Client: My target is a DUF86 domain-containing protein: MELVEEHLKELKKYLDVWKKYKKEVKFWDFYENIDVQNMVLHCLFVAIQSAIDVANDIIVMKNLEEPSTYKESFEILRKNKIIPERLAKNLMALAGFRNIIAHLYFRVDTEKAYRVLKAGDRHLEEFFKIVRKFAKK

My starting nanobody is: QVQLQESGGGLVQAGGSLRLSCAVSGIKLMDSFLYWYRQAPGKQRELVAIIDLSESADYADSAKGRFTISRDNTKNTVYLQMDNLKPEDTAVYYCNAWGDNGEYWGQGTQVTVSS

This is the structural model for those sequences.
Amino acid sequence: MELVEEHLKELKKYLDVWKKYKKEVKFWDFYENIDVQNMVLHCLFVAIQSAIDVANDIIVMKNLEEPSTYKESFEILRKNKIIPERLAKNLMALAGFRNIIAHLYFRVDTEKAYRVLKAGDRHLEEFFKIVRKFAKK
Amino acid sequence: QVQLQESGGGLVQAGGSLRLSCAVSGIKLMDSFLYWYRQAPGKQRELVAIIDLSESADYADSAKGRFTISRDNTKNTVYLQMDNLKPEDTAVYYCNAWGDNGEYWGQGTQVTVSS
Repeated sequence: MELVEEHLKELKKYLDVWKKYKKEVKFWDFYENIDVQNMVLHCLFVAIQSAIDVANDIIVMKNLEEPSTYKESFEILRKNKIIPERLAKNLMALAGFRNIIAHLYFRVDTEKAYRVLKAGDRHLEEFFKIVRKFAKK
Repeated sequence: QVQLQESGGGLVQAGGSLRLSCAVSGIKLMDSFLYWYRQAPGKQRELVAIIDLSESADYADSAKGRFTISRDNTKNTVYLQMDNLKPEDTAVYYCNAWGDNGEYWGQGTQVTVSS
């Protein structure tokens, strides 16, 4: 209970930072400036990781099947009707992107990363709205 | 089936203006990232302008202050207004869209700026 609340707070914090960068960061600022890239990518990484942590907390709270990958965490929530299929698909794609940031940073496609910056936050926002009720119950 | 069709290219004298159009079918512009690229003979293709989902636009240094990207969601069309054209703007201009199902390209439209 307390752990899921801590991860929800972290998710909300980095979603707010993500929305700030979404508004302020333009394509060529991101594409050409490695400091901006590092700043943005760190924010995306922490936000997505916090969502994975929340998903895993819910899996434990509900005694659901144990995931073997971060992507599987969202599929388990879908299978148990906690999140809709379209959201799960999008969150699994974000988990894939987080894995590239974590393990293959030199292969991060800056154009794709810009698109994630501009469009990916809505999926985490929808997830947050659905799952924040689990912390209160 | 997704199709992108550019138009509005042509021959123009330096200092002149052109408005390129890209008619899009098969996807909604409001759900897409929209780009204009150009490729001059013997050069690599370069990104000139982008308009994102929030209608925020950005431009390459070579285009800033002269080019304006915009879109009309009711006509499903993206535009590139090019003002104060220079001979170095001579290129084939390509419309590019990224939607949920991937990347799509138009055939290109030739812009030729004479001195």

Where does it sit?

Consultant: On a mostly helical patch, where the target's aromatic Phe27, Trp28 and Tyr114 lie among positively charged Lys26, Arg115 and Lys118. Numbering is sequential along each chain. All structures and outcomes here are computed, not measured. Each mutant is compared with its parent, the best design so far.

Client: Tighter or looser binding after Leu29→Val + Trp98→His + Asn101→Asp?

Consultant: Predicted tighter, so this becomes the parent. In CDR3, Trp98 only rests against target Arg115, whereas the smaller, polar His98 also hydrogen-bonds to it. Binder Asp100 gains a salt bridge to target Arg122. Positions 29 and 101 make no lasting contact, though no edit can be credited alone.

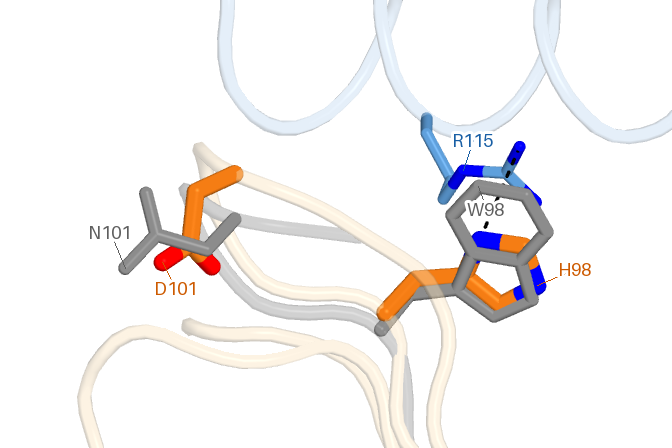
Trp98→His and Asn101→Asp with target Arg115; old side chains are gray, new ones orange and target residues blue. In every panel, a dashed line is a polar contact in that particular model; the text follows the consensus of the predictions, so the two can differ.

Client: True or false: Tyr35→His + Ile50→Ser + Asp58→Met weakens binding.

Consultant: True, predicted binding is far weaker, with no reliable pose. In the parent, CDR1's Tyr35 hydrogen-bonds to target Arg115. In CDR2, Ile50 lies against target Phe27 and Tyr114, and Asp58 hydrogen-bonds to the backbone of target Phe27 and Trp28. Serine probably offers too little bulk, and methionine lacks aspartate's hydrogen-bonding oxygens.

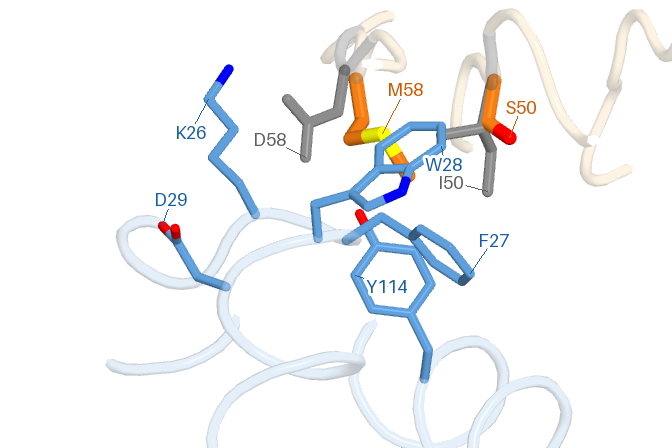
Asp58→Met and Ile50→Ser laid onto the parent's pose, with target Phe27, Trp28 and Tyr114.

Client: Is Phe33→Val + Ile50→Met + Leu53→Phe predicted to be the better binder?

Consultant: No, predicted far worse, and its placement is uncertain. The parent's Phe33, in CDR1, nestles among target Tyr114, Arg115, Lys118 and Ala119, while CDR2's Leu53 meets Ala119. All three replacements remain hydrophobic, which suggests that shape matters too.

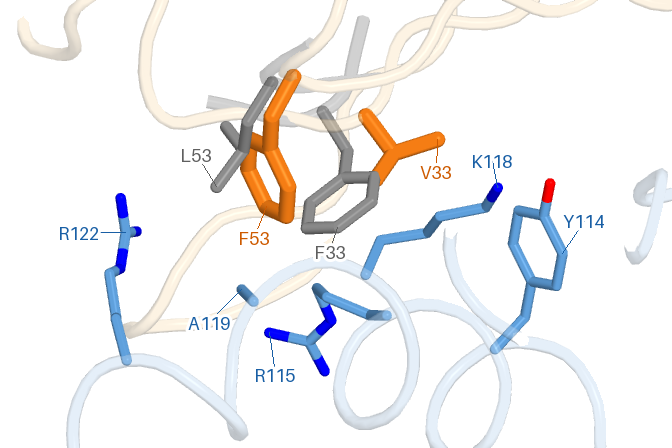
Phe33→Val and Leu53→Phe with target Tyr114, Arg115, Lys118 and Ala119.

Client: Categorise Tyr35→Met + Leu53→Trp + Ser56→Arg: affinity-enhancing, reducing or neutral.

Consultant: Strongly affinity-reducing in the prediction, with no dependable pose. It removes the side chains of Tyr35 and CDR2's Ser56, residues that hydrogen-bond to target Arg115 and Lys26 respectively. Arginine may be repelled by this positive surface, and tryptophan may crowd target Ala119.

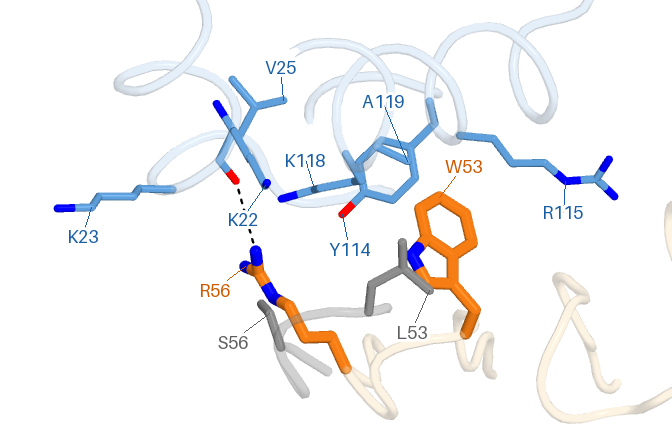
Ser56→Arg and Leu53→Trp with target Lys22, Lys118 and Ala119.

Client: Is the Phe33→Gly + Tyr35→Gln + Asp100→Gln version better than the parent?

Consultant: No, it is modelled as a much poorer binder that cannot be placed reliably. It gives up two rings facing target Arg115, plus the charge that pairs with target Arg122. Any of these losses could contribute.

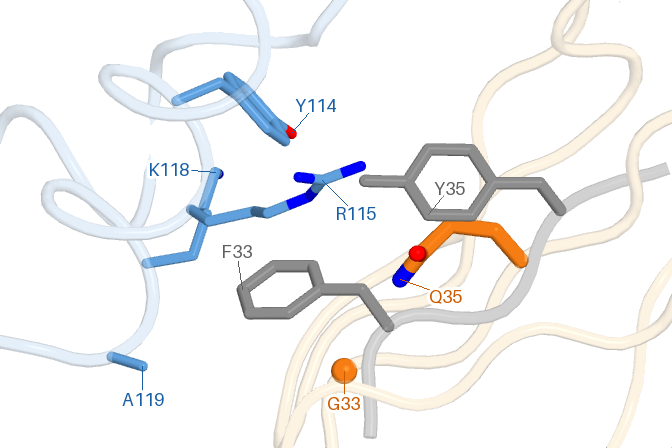
Phe33→Gly and Tyr35→Gln with target Tyr114, Arg115 and Lys118.

Client: Can Phe33→Met + Tyr35→His + Leu53→Gly out-bind the parent?

Consultant: No, it is expected to fall far short, and its pose is unresolved. Methionine lacks Phe33's flat face, histidine may not reach target Arg115 as tyrosine does, and glycine offers target Ala119 no side chain.

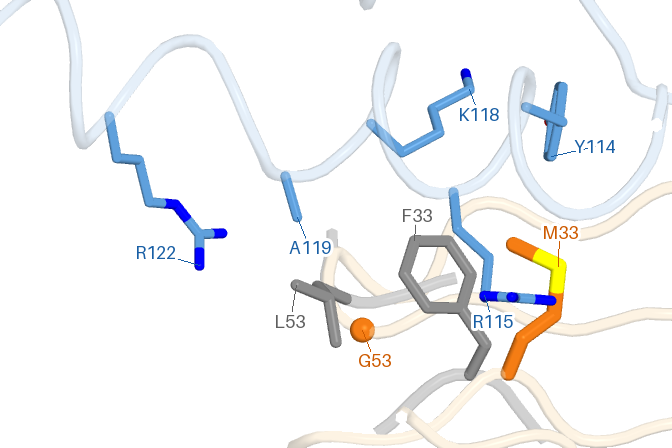
Phe33→Met and Leu53→Gly with target Arg115, Lys118 and Ala119.

Client: Tighter or looser after Ala57→Thr + Gly99→His?

Consultant: Tighter, by prediction, and both edits carry forward. The contacts do not explain why. CDR2's residue 57 keeps its backbone hydrogen bond to target Lys26, and CDR3's residue 99 has no stable contact either way. Binder Phe33 even loses touch with target Tyr114, and Asp100 loses its bridge to target Arg122.

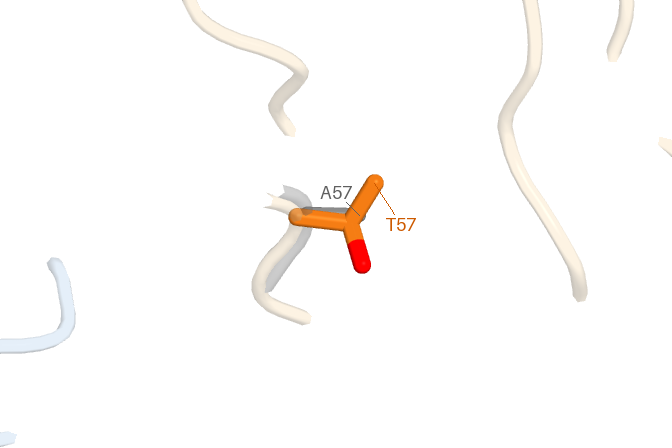
Ala57→Thr, with no target residue close enough to draw.

Client: True or false: Met30→Arg + Leu53→Ile + His98→Tyr binds less well than the parent.

Consultant: False; predicted binding is about equal, and the parent stays. Ile53 sits more firmly on target Ala119, and binder Phe33 and Asp52 gain contacts with target Tyr114. However, Tyr98 touches target Arg115 without histidine's hydrogen bond, and Tyr35's bond to it also goes. Gains and losses may cancel. CDR1's residue 30 stays off the interface.

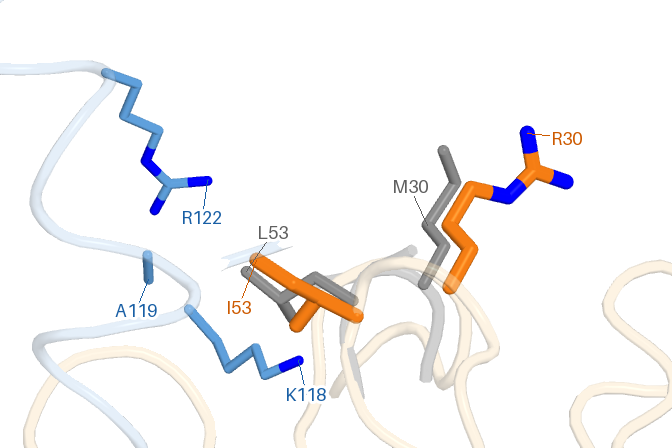
Leu53→Ile and Met30→Arg with target Lys118, Ala119 and Arg122.

Client: Is Phe33→Gln + Asp52→Thr + Ser56→Ile predicted to bind better?

Consultant: No, predicted much worse, without a trustworthy pose. Target Lys118 would lose both Phe33's ring and its salt bridge with CDR2's Asp52. Ser56, which only grazes target Lys26 and Lys118, turns hydrophobic beside those charges. These effects cannot be separated here.

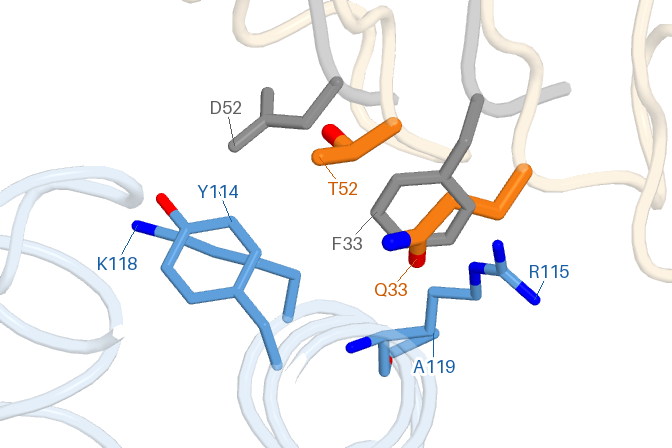
Phe33→Gln and Asp52→Thr with target Tyr114, Arg115 and Lys118.

Client: How would you categorise Phe33→Asn + Asp58→Trp?

Consultant: Sharply affinity-reducing, as computed, with no settled placement. The parent's Asp58 tucks against target Lys26, Phe27 and Trp28 while bonding to the backbone there. Tryptophan probably cannot fit that role, and small, polar asparagine is unlikely to replace Phe33's packing.

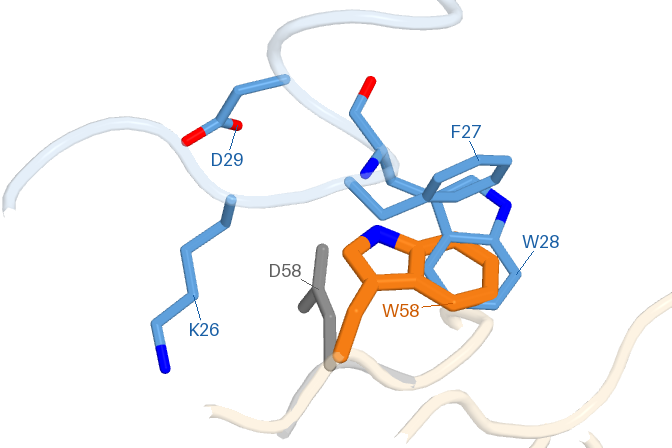
Asp58→Trp laid onto the parent's pose, with target Lys26, Phe27 and Trp28.

Client: Would Phe33→Gly + Ser54→Tyr + Asp58→Asn make a better binder?

Consultant: No, a far poorer one is predicted, with no clear pose. Phe33's ring disappears, and a bulky tyrosine arrives where CDR2's Ser54 just brushes target Lys22. Asparagine preserves Asp58's size but generally accepts backbone hydrogen bonds less strongly, which might add to the damage.

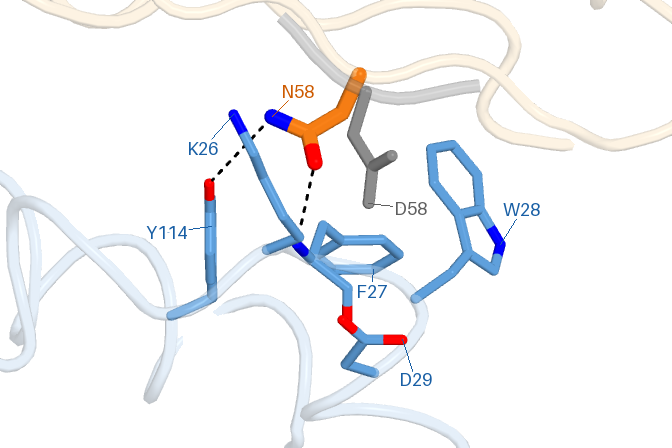
Asp58→Asn with target Lys26, Phe27 and Trp28.

Client: Can Tyr59→Val + His98→Asp out-bind the parent?

Consultant: No, it falls far short in the prediction. Asp98 trades histidine's hydrogen bond for a salt bridge with target Arg115, so pairing charges is no guarantee. CDR2's residue 59 only skims target Trp28 before and after. Binder Asp61 now approaches target Glu32, and their repulsion may contribute.

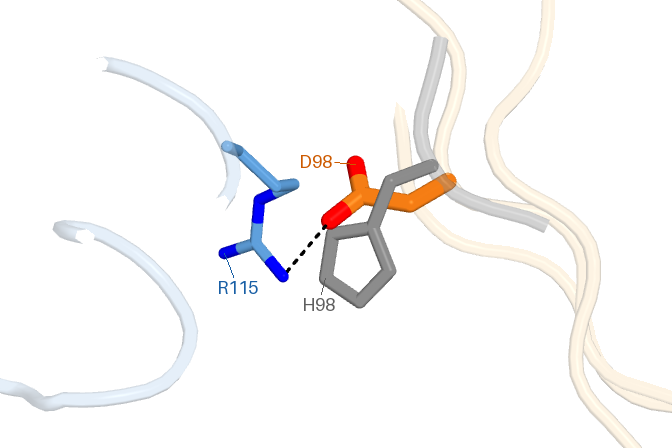
His98→Asp with target Arg115.

Client: Tighter or looser with Asp52→Thr + Ser54→Asp + Ser56→Asp?

Consultant: Predicted tighter, making this the new parent. Two serines with only glancing contacts become salt-bridge partners: Asp54 with target Lys22, and Asp56 with target Lys118. Thr52 gives up aspartate's bridge to Lys118 and instead rests against it and target Tyr114. CDR2 thus pairs with two lysines, a plausible source of the gain. The earlier Thr52 mutant has neither a replacement acid nor Phe33, which may explain the contrast.

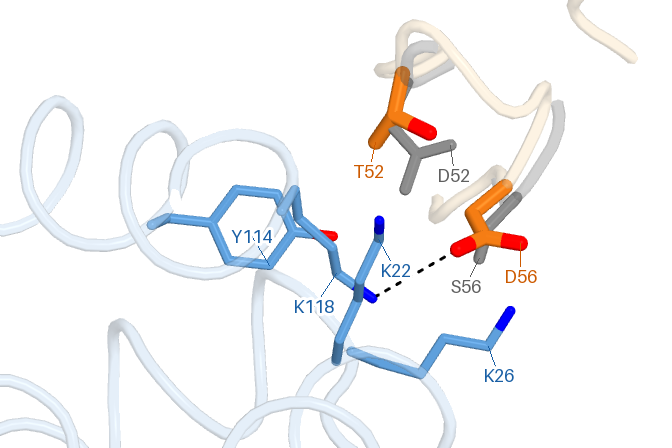
Asp52→Thr and Ser56→Asp with target Lys22, Tyr114 and Lys118.

Client: True or false: Met30→Arg + Glu55→Gly + Glu103→Arg weakens binding.

Consultant: True, it is expected to bind less well. Positions 30 and 55 make no persistent contact before or after. CDR3's residue 103, previously unengaged, now bridges to target Glu111 but also nears target Arg115. That repulsion, and a more positive binder overall, may outweigh the bridge.

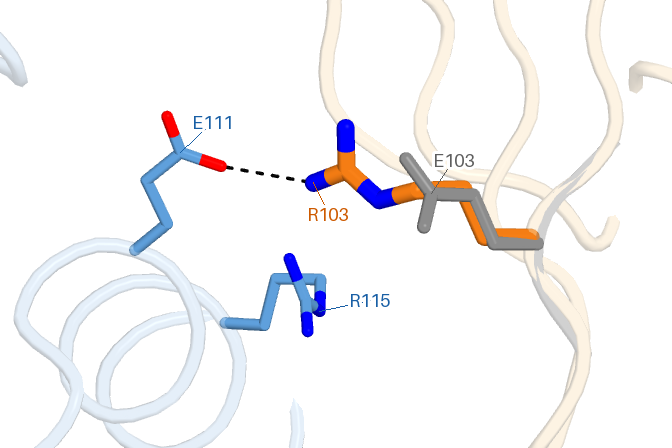
Glu103→Arg with target Glu111 and Arg115.

Client: Is Phe33→Tyr + Asp54→Thr + Tyr59→Gln predicted to be better?

Consultant: No, predicted far worse, with no convincing pose. Threonine cannot keep Asp54's salt bridge to target Lys22, and tyrosine's extra hydroxyl may fit poorly where Phe33 meets the target helix. Tyr59 makes only slight contact with target Trp28, but its loss could matter too.

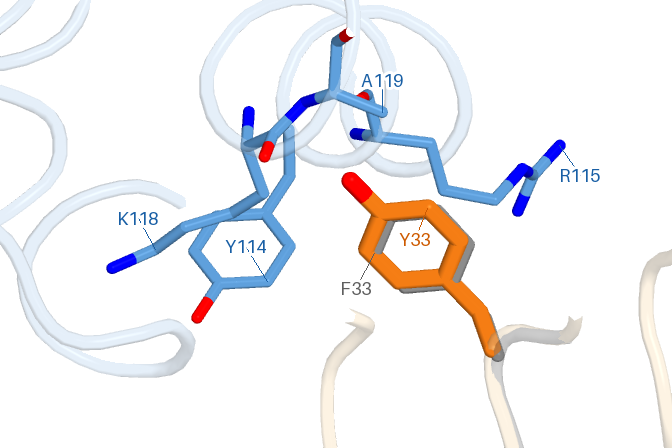
Phe33→Tyr laid onto the parent's pose, with target Arg115, Lys118 and Ala119.

Client: Categorise Met30→Arg + Thr52→Phe + Leu53→Ile.

Consultant: Heavily affinity-reducing, as modelled, and its position is undetermined. Thr52 lies against target Tyr114 and Lys118, where a phenyl ring may be too large. The other two edits also occur in the earlier neutral mutant, so suspicion falls on Phe52, although the parent differs.

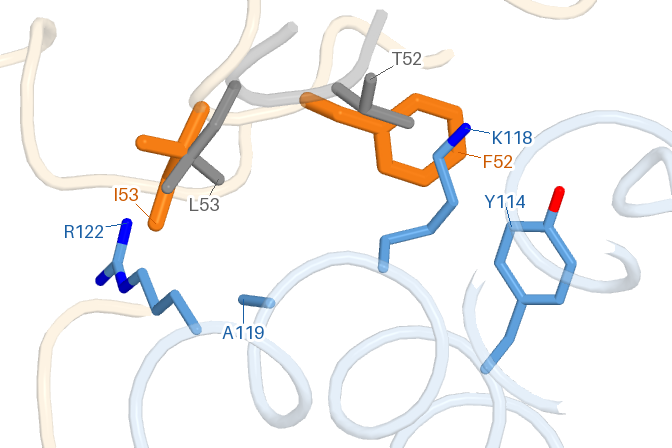
Thr52→Phe and Leu53→Ile with target Tyr114, Lys118 and Arg122.

Client: Is the Phe33→Gly + Tyr35→Trp version a better binder?

Consultant: No, it is predicted to be poorer. Gly33 loses the packing on target Arg115, Lys118 and Ala119. Trp35 exchanges tyrosine's hydrogen bond for contact with target Phe27, Glu111, Tyr114 and Arg115, while binder Tyr37 and Asn96 now hydrogen-bond to Arg115. This may partly compensate, since the drop is smaller than for the other Gly33 mutants.

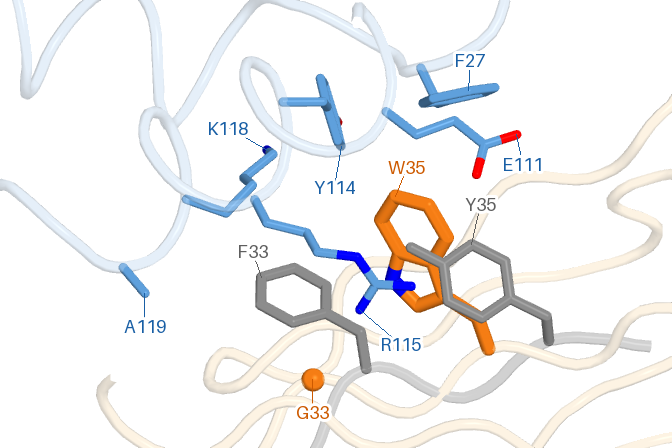
Tyr35→Trp and Phe33→Gly with target Phe27, Glu111, Tyr114 and Arg115.

Client: Can Phe33→Leu + His98→Phe out-bind the parent?

Consultant: No, its computed binding falls far short. Leu33 reaches target Tyr114 but leaves Ala119, and Phe98 touches target Arg115 without a hydrogen bond. Binder Asp56 loses its bridge to target Lys118, and Asp58 its packing against target Phe27. New contacts, including a bridge from binder Glu103 to Arg115, apparently cannot compensate.

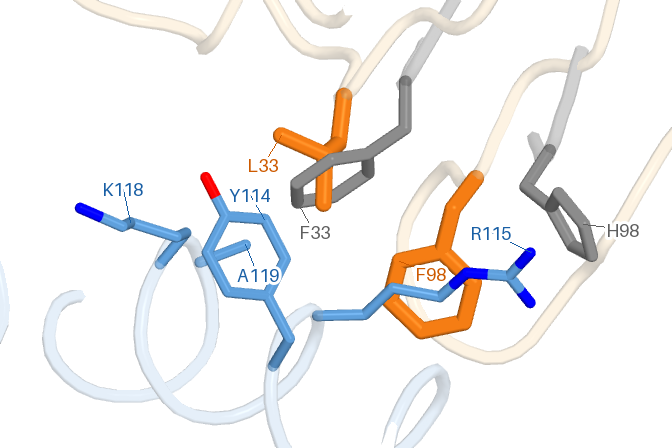
Phe33→Leu and His98→Phe with target Tyr114, Arg115 and Lys118.

Client: Which design is best overall?

Consultant: The one carrying Leu29→Val + Asp52→Thr + Ser54→Asp + Ser56→Asp + Ala57→Thr + Trp98→His + Gly99→His + Asn101→Asp. It is predicted to bind far better than the start, with a confidently modelled interface: QVQLQESGGGLVQAGGSLRLSCAVSGIKVMDSFLYWYRQAPGKQRELVAIITLDEDTDYADSAKGRFTISRDNTKNTVYLQMDNLKPEDTAVYYCNAHHDDGEYWGQGTQVTVSS

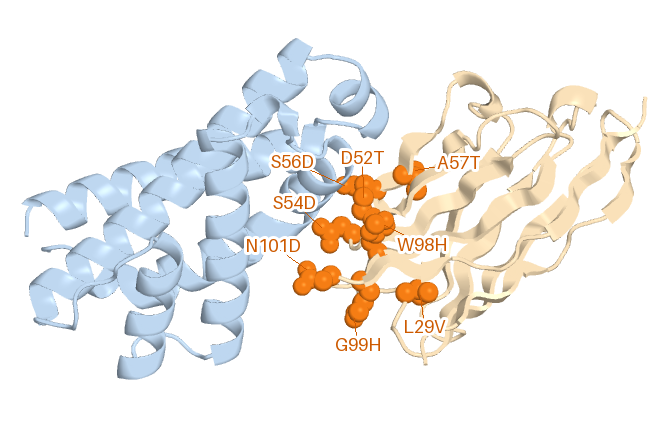
The final complex, with the target pale blue, the binder pale orange and side chains changed from the start as orange spheres.

Client: What does this target want from a binder?

Consultant: The predictions favor a closely fitted hydrophobic center: Phe33 against target Arg115, Lys118 and Ala119, with Ile50 and framework Leu47 and Ala60 covering the target's aromatic residues. Around it they favor hydrogen bonds, from Tyr35 and His98 to target Arg115, from residue 57's backbone to target Lys26, and from Asp58 to the backbone of target Phe27 and Trp28. Acids at binder positions 54 and 56 suit target Lys22 and Lys118, alongside a compact residue at 52.

Because the edits come in groups, rules for single positions remain inferences. Still, every mutant replacing Phe33, Tyr35, Ile50 or Asp58 is predicted worse. The predictions also lean against bulk at binder position 52, and against bringing like charges together across the interface.